# Reshaping a minibinder against a Triticinae carboxypeptidase

The target is a carboxypeptidase from Triticinae, the group of grasses that includes wheat, and the sequence here may cover just one domain. The site is a stretch of beta strands bordered by loops and helical segments.

Target sequence: MWRAAVLLCFILQGATVAADNETWGYVEIRHKAHLFWWYYKSPHRVSSPVKPWPTILWLEGGPGGSGVGGGNFQGIGPLDVNLKPRNSTWLQKADLIFVDLPVGVGYSYVEDPSVLATTDVQVAADATELLKALTKEIPTLHSSPLFLVGESYGGKLAAKIGISVAKAIHAGALKLTLGGVVLGDSWISPDDFALSYAQLLRDVSRLSDEAVAPLNRMAAIVKEQIAAGQFTTAKMTWTNLVDLIDQQSDGVDMLNFLLDKGEGSSTSQVFPSTPNTIDGLMNGVIKEKLKVIPKNIM

Starting 72-residue minibinder: SSDDYLLIGRDEDDGIERRIYSKGDQRVLIEIDLEYNIINLYTPDRVFTLIGPDPFENPEDEVDFLLDLVFL

The predicted pose of the binder on its target:
């Protein structure tokens, strides 16, 4: 019996070790607070000491949006919502980690509503605690630089997580290589981009007003390049976005404008027109595959 | 999938290196600012900013990372 169970687990992990290209689970990052994570190891891995294979942690854009559902099946993961291969999956160039963040989103849960994260600072601390556990669960993180990647709100979150992770690495509390933070945005959402950018630069260089001066110089350079018309595609669009950001410096971006106006009780953190297909997928075959803890275990 | 993206323009001014890459009819602009540890990638409709926690000693890996994702 015990030997048969071990052989079955070994064979399943050997077959699942062929499917070992993916693992998932929960981490209790705070008492009664559980983050769900899902890792894909790329079958395209080509790693060398000169060019180590990267790992991406995807940070989902809309507040309350499921990274495990949305980022994975509607964005960059290996399969789409119909479980068909996605030709342009980022798995071609990186290992991928998806997380349902903060606790209470998607498959992530709390046992008591009092431990829900209420600030982005707490969300970033929770993600850092997740990564501490994942360095034990994902051996490739010891040699793969981690990139925190997000768009719009996800970029803002990636920047805050990057600060928390960098501090934990510096303190010796987290043992991985942070490759960087990537903030992506459309040209129609300049204020989140600029705010996240300025905040990350200030906090990484947080010790002096000298660190703020480079940000001001970069803004001046962008303005000069835009005024001169050089590199026209990027500069013209960037100039318009920078000018709009100055006018909207209260932390609202164009992409999240509707969310800010409706952020009261609705928490339409999942995209307002999320297809029923994604909800059916995540509550059906994916939930059964992953053997996810029932929602009412809060 | 071909990873054949080509450097088709390069300029450096005031400590910022700029490069234009192409793949097929796609074009992107890369800006590399080693003083502030920043690499910007511009497409016609998007911007991606990579910020490193440590000084880039060899930014080519970070440039390749961004190009690989954008040209997928």

One binder strand pairs with the target backbone from Val181 to Asp185, while the binder's helix lies against target Ile56, Trp90 and Phe147. All structures here are modeled, so every effect on binding is a prediction rather than a measurement. Each round makes two replacements in the parent sequence, meaning the best design so far.

## The helix and the binder's sheet

What happens with D11S/L69E? The result is a large predicted loss. Binder Asp11 has no lasting contact, but Leu69 rests on target Ile56 and Trp90. The variant cannot be placed reliably on the target. A charge on that nonpolar patch is the likely cause, though the two replacements are not tested separately.

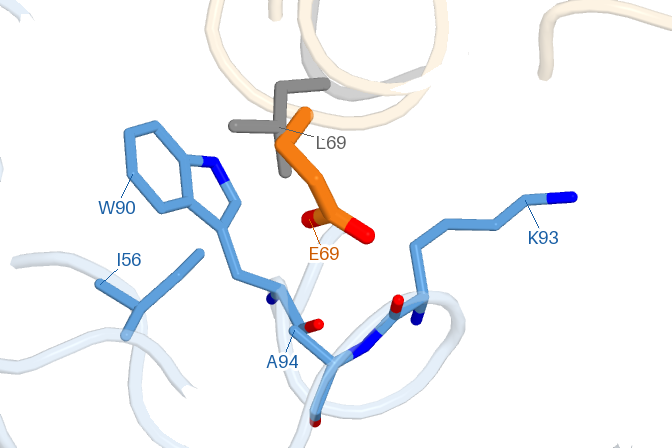
L69E overlaid on the parent pose, with the old side chain gray, the new one orange, and target Ile56, Trp90 and Lys93 blue. These views use one predicted model apiece and draw its polar contacts as dashes; the text goes by what most predictions agree on, which may be fewer bonds.

How does D33K/D68L fare? It is a much poorer predicted binder. Binder position 33 gains a salt bridge to target Asp253, and Leu68 lies against target Lys93 as the aspartate did. Removing a negative charge beside that lysine may cost more than the new bridge returns, but the binder also moves.

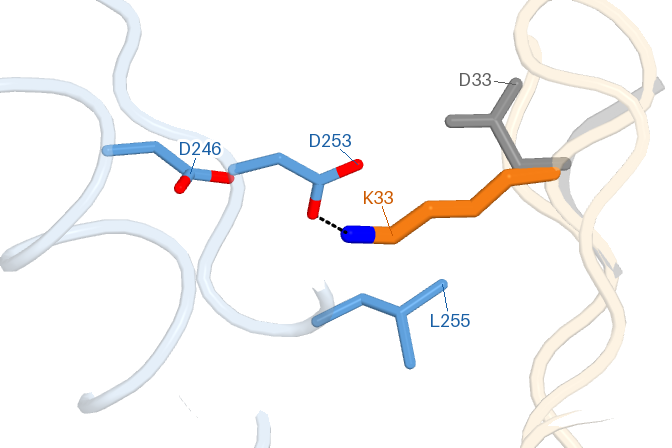
D33K with target Asp246, Asp253 and Leu255.

Does D14E/E31R make a difference? Predicted binding is essentially unchanged. Binder loop position 14 stays out of contact, and the new strand arginine only grazes target Asp246 and Ser249, apparently too lightly to matter.

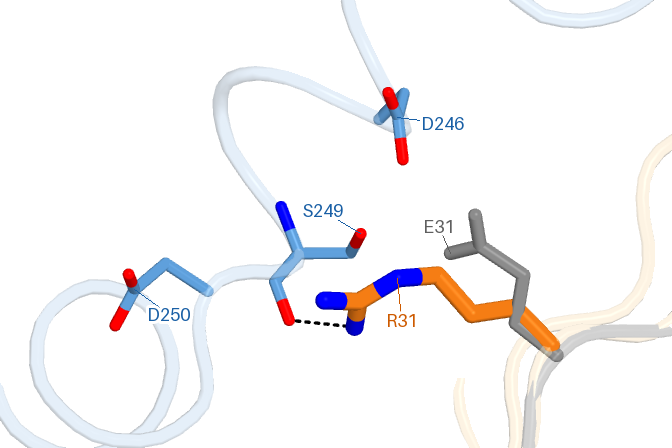
E31R with target Asp246, Ser249 and Asp250.

What about L29A/G52F? Predicted binding is sharply reduced. Shortening binder Leu29 removes a faint contact with target Phe231, while the new Phe52 presses on target Gly179 and the pose changes. Glycine allows backbone shapes that phenylalanine disfavors, which might matter just past the pairing strand; the contacts alone do not explain the loss.

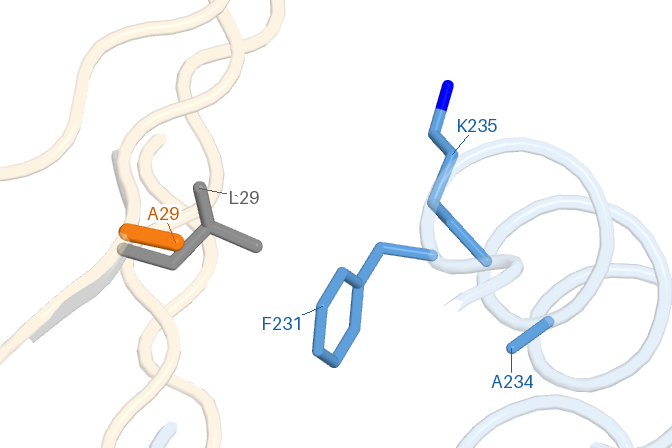
L29A with target Phe231, Ala234 and Lys235.

How does the helix respond to D68K/L69R? It brings a large predicted loss. Binder residue 68, formerly against target Lys93, now puts a positive charge near target Lys51. Binder residue 69 trades target Ile56 and Trp90 for Trp53, Pro54 and Lys93, hydrogen bonding to that lysine's backbone. Binder Val70 reaches Trp90 instead, and Leu72 loses target Gln92. Two positive charges probably suit this lysine-flanked patch poorly.

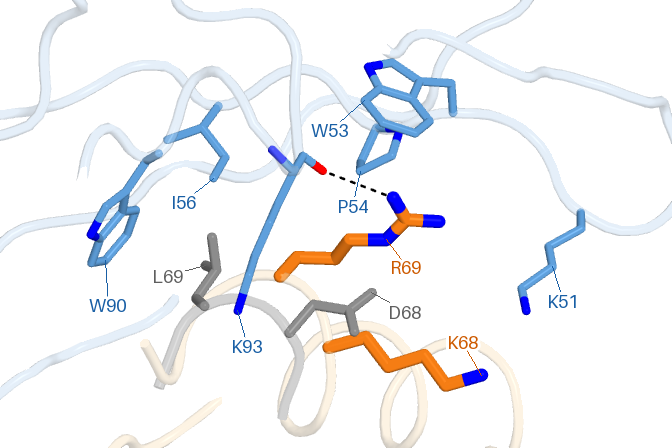
D68K/L69R with target Lys51, Trp53, Trp90 and Lys93.

What does I16Y/L69Q do? It leaves predicted binding about level. Binder position 16 remains off the target, and Gln69 keeps the leucine's contacts with target Ile56 and Trp90. An uncharged, flexible side chain seems acceptable here, although new contacts elsewhere, including a salt bridge from binder Arg18 to target Asp203, could mask a cost.

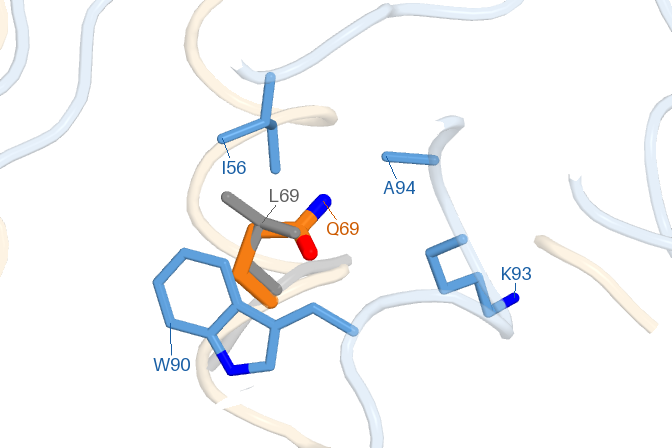
L69Q with target Ile56, Trp90 and Lys93.

## The pairing strand, its loop and the helix

Does D45E/D64G change the picture? There is no appreciable predicted gain or loss. Binder residue 45 gives up its backbone hydrogen bond with target Trp187 and only brushes that area. Binder Asp64's salt bridge to target Lys51 also disappears, suggesting that neither interaction is essential.

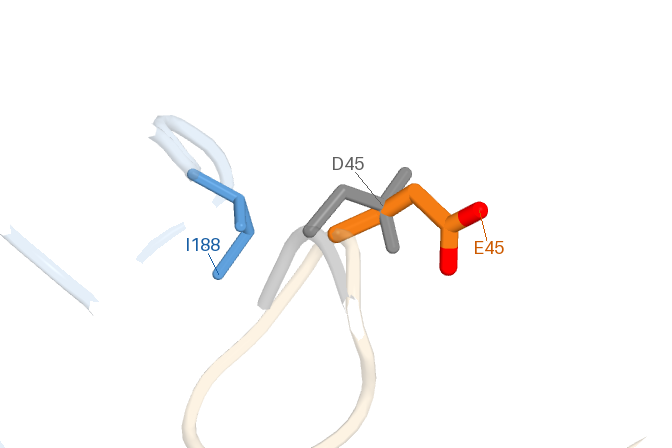
D45E with target Ile188.

What follows from R46Q/L66R? The variant is a far poorer predicted binder, with no dependable placement. In the parent sequence, Arg46 forms a salt bridge with target Glu151, and Leu66 sits on target Val182. Pushing arginine against that nonpolar valine is a plausible problem, though the lost charge pairing could contribute.

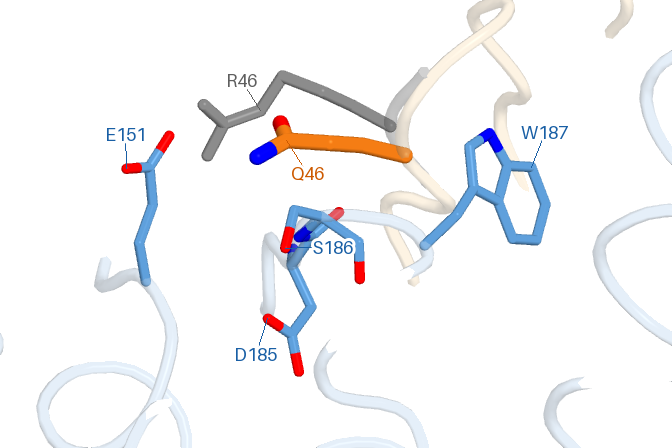
R46Q overlaid on the parent pose, with target Glu151, Asp185 and Trp187.

How does Y36A/D45T compare? Predicted binding holds roughly steady. Binder position 36 loses its contact with target Pro214, which appears dispensable. Binder Thr45 preserves the hydrogen bond to target Trp187, a backbone interaction that need not depend on aspartate.

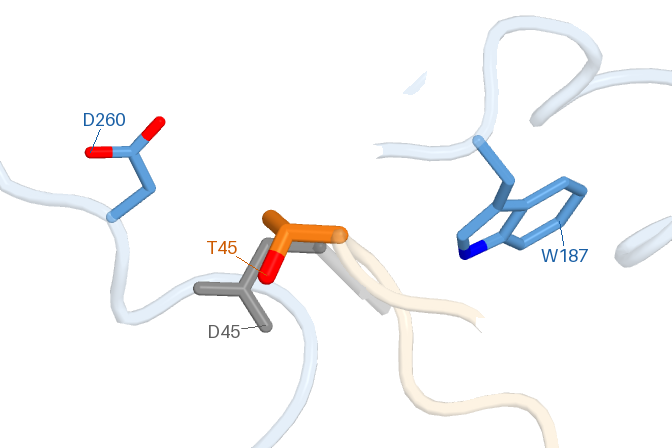
D45T with target Trp187 and Asp260.

And Y42R/L69Y? Predicted binding is greatly reduced. Binder residue 42 leaves target Trp187 and merely skims Phe193, while binder Tyr69 retains target Trp90 but loses Ile56. Lost aromatic packing at 42, an awkwardly bulky ring at 69, or both may be responsible.

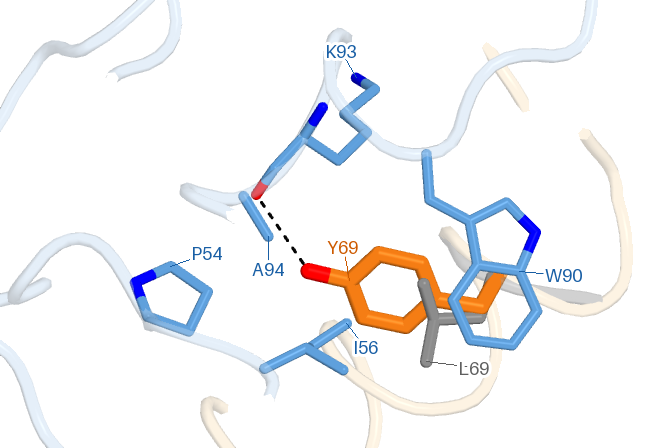
L69Y with target Ile56, Trp90 and Lys93.

What comes of Q26R/F48W? This is a better predicted binder. Binder Phe48 covers target Val182 and Gly184; tryptophan keeps both and adds Glu151 and Leu183. Binder position 26, previously out of contact, just reaches target Phe257, and binder Leu29 settles on target Phe193. The broader ring plausibly covers the target's strands more fully, though its effect is not isolated. Both replacements enter the parent sequence.

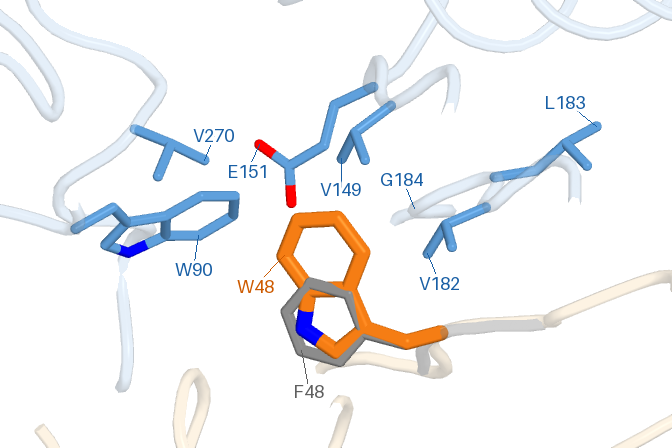
F48W with target Glu151, Val182, Leu183 and Gly184.

Where does R19D/P44E lead? Against the updated parent sequence, predicted binding is about the same. Binder position 19 stays out of contact, and position 44 lets go of target Leu258. Binder Leu50 gains target Gly180, while binder Ile20 and Leu29 lose target Leu200 and Phe193. These changes may be minor or may offset each other, and the pair is not kept.

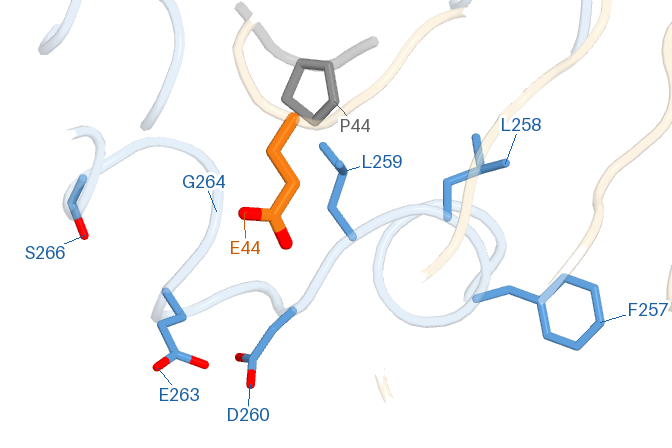
P44E with target Phe257, Leu258 and Leu259.

What is the effect of D45G/F65N? It gives a large predicted loss. Binder Phe65 nestles among target Pro54, Ile56 and Phe147, whereas asparagine only grazes Lys51, and binder Asp64 loses its salt bridge. Binder residue 45 makes light contacts before and after. Stripping the ring from a nonpolar cluster is the likelier cause, though glycine may also loosen the loop.

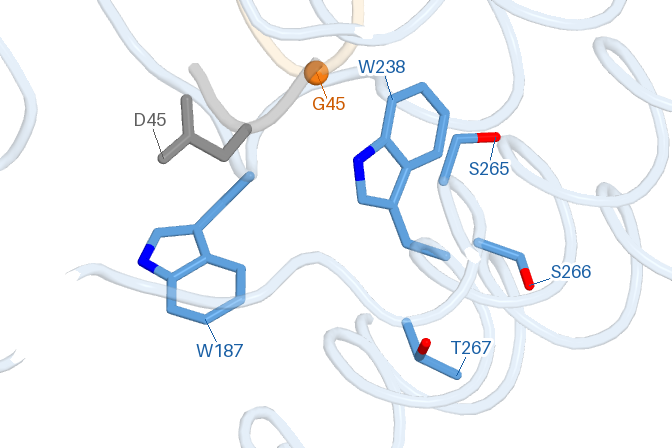
D45G with target Trp187, Trp238 and Thr267.

How does R46S/D61Y turn out? Predicted binding is improved. Binder Asp61 scarcely reaches target Val50, but tyrosine lies against target Lys51, Pro52 and Phe147 and hydrogen bonds to the Pro52 backbone. Binder residue 46 exchanges its salt bridge with target Glu151 for light contacts nearby. The tyrosine's packing probably outweighs that bridge and the contacts lost at target Phe193 and Leu200. Both replacements are kept.

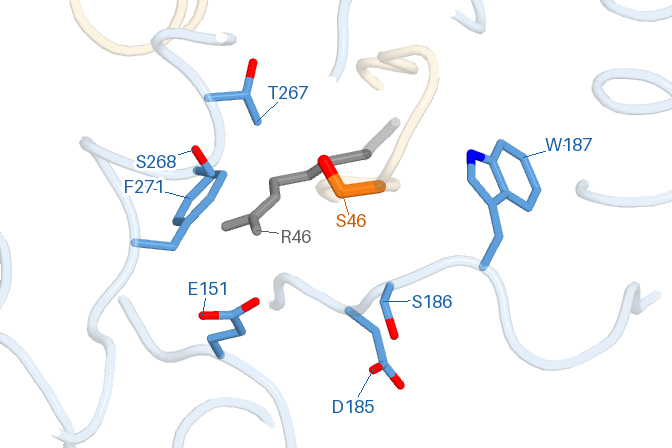
R46S with target Glu151, Asp185, Trp187 and Thr267.

## The interface as a whole

The best design carries Q26R/R46S/F48W/D61Y. It is a far better predicted binder than the start, with a confidently modeled interface.

Final sequence: SSDDYLLIGRDEDDGIERRIYSKGDRRVLIEIDLEYNIINLYTPDSVWTLIGPDPFENPEYEVDFLLDLVFL

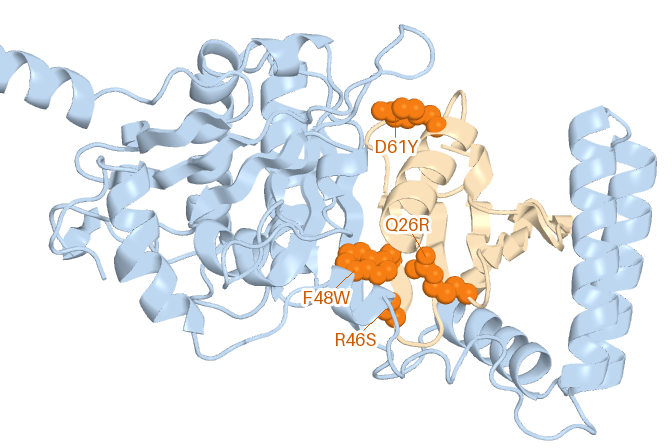
The final complex, with the target pale blue, the binder pale orange and the replaced side chains as orange spheres.

The predictions favor a binder strand whose Val47, Thr49 and Ile51 make backbone hydrogen bonds to target Asp185, Leu183 and Val181. Between them, a large aromatic at 48 and a leucine at 50 cover the surface around target Val182.

On the binder's helix, they favor aromatics at 61 and 65 around target Phe147, aspartate at 68 beside target Lys93, and leucines at 69 and 72 against target Trp90, with glutamine apparently tolerated at 69. Packing seems to matter more than the salt bridges from binder positions 46 and 64.

Because the replacements come in pairs, the cautions are inferences. In the binder, the predictions argue against charge at 66 or 69, a bulky ring at 52 or 69, losing the aromatic at 42 or 65, and giving up the negative charge at 68.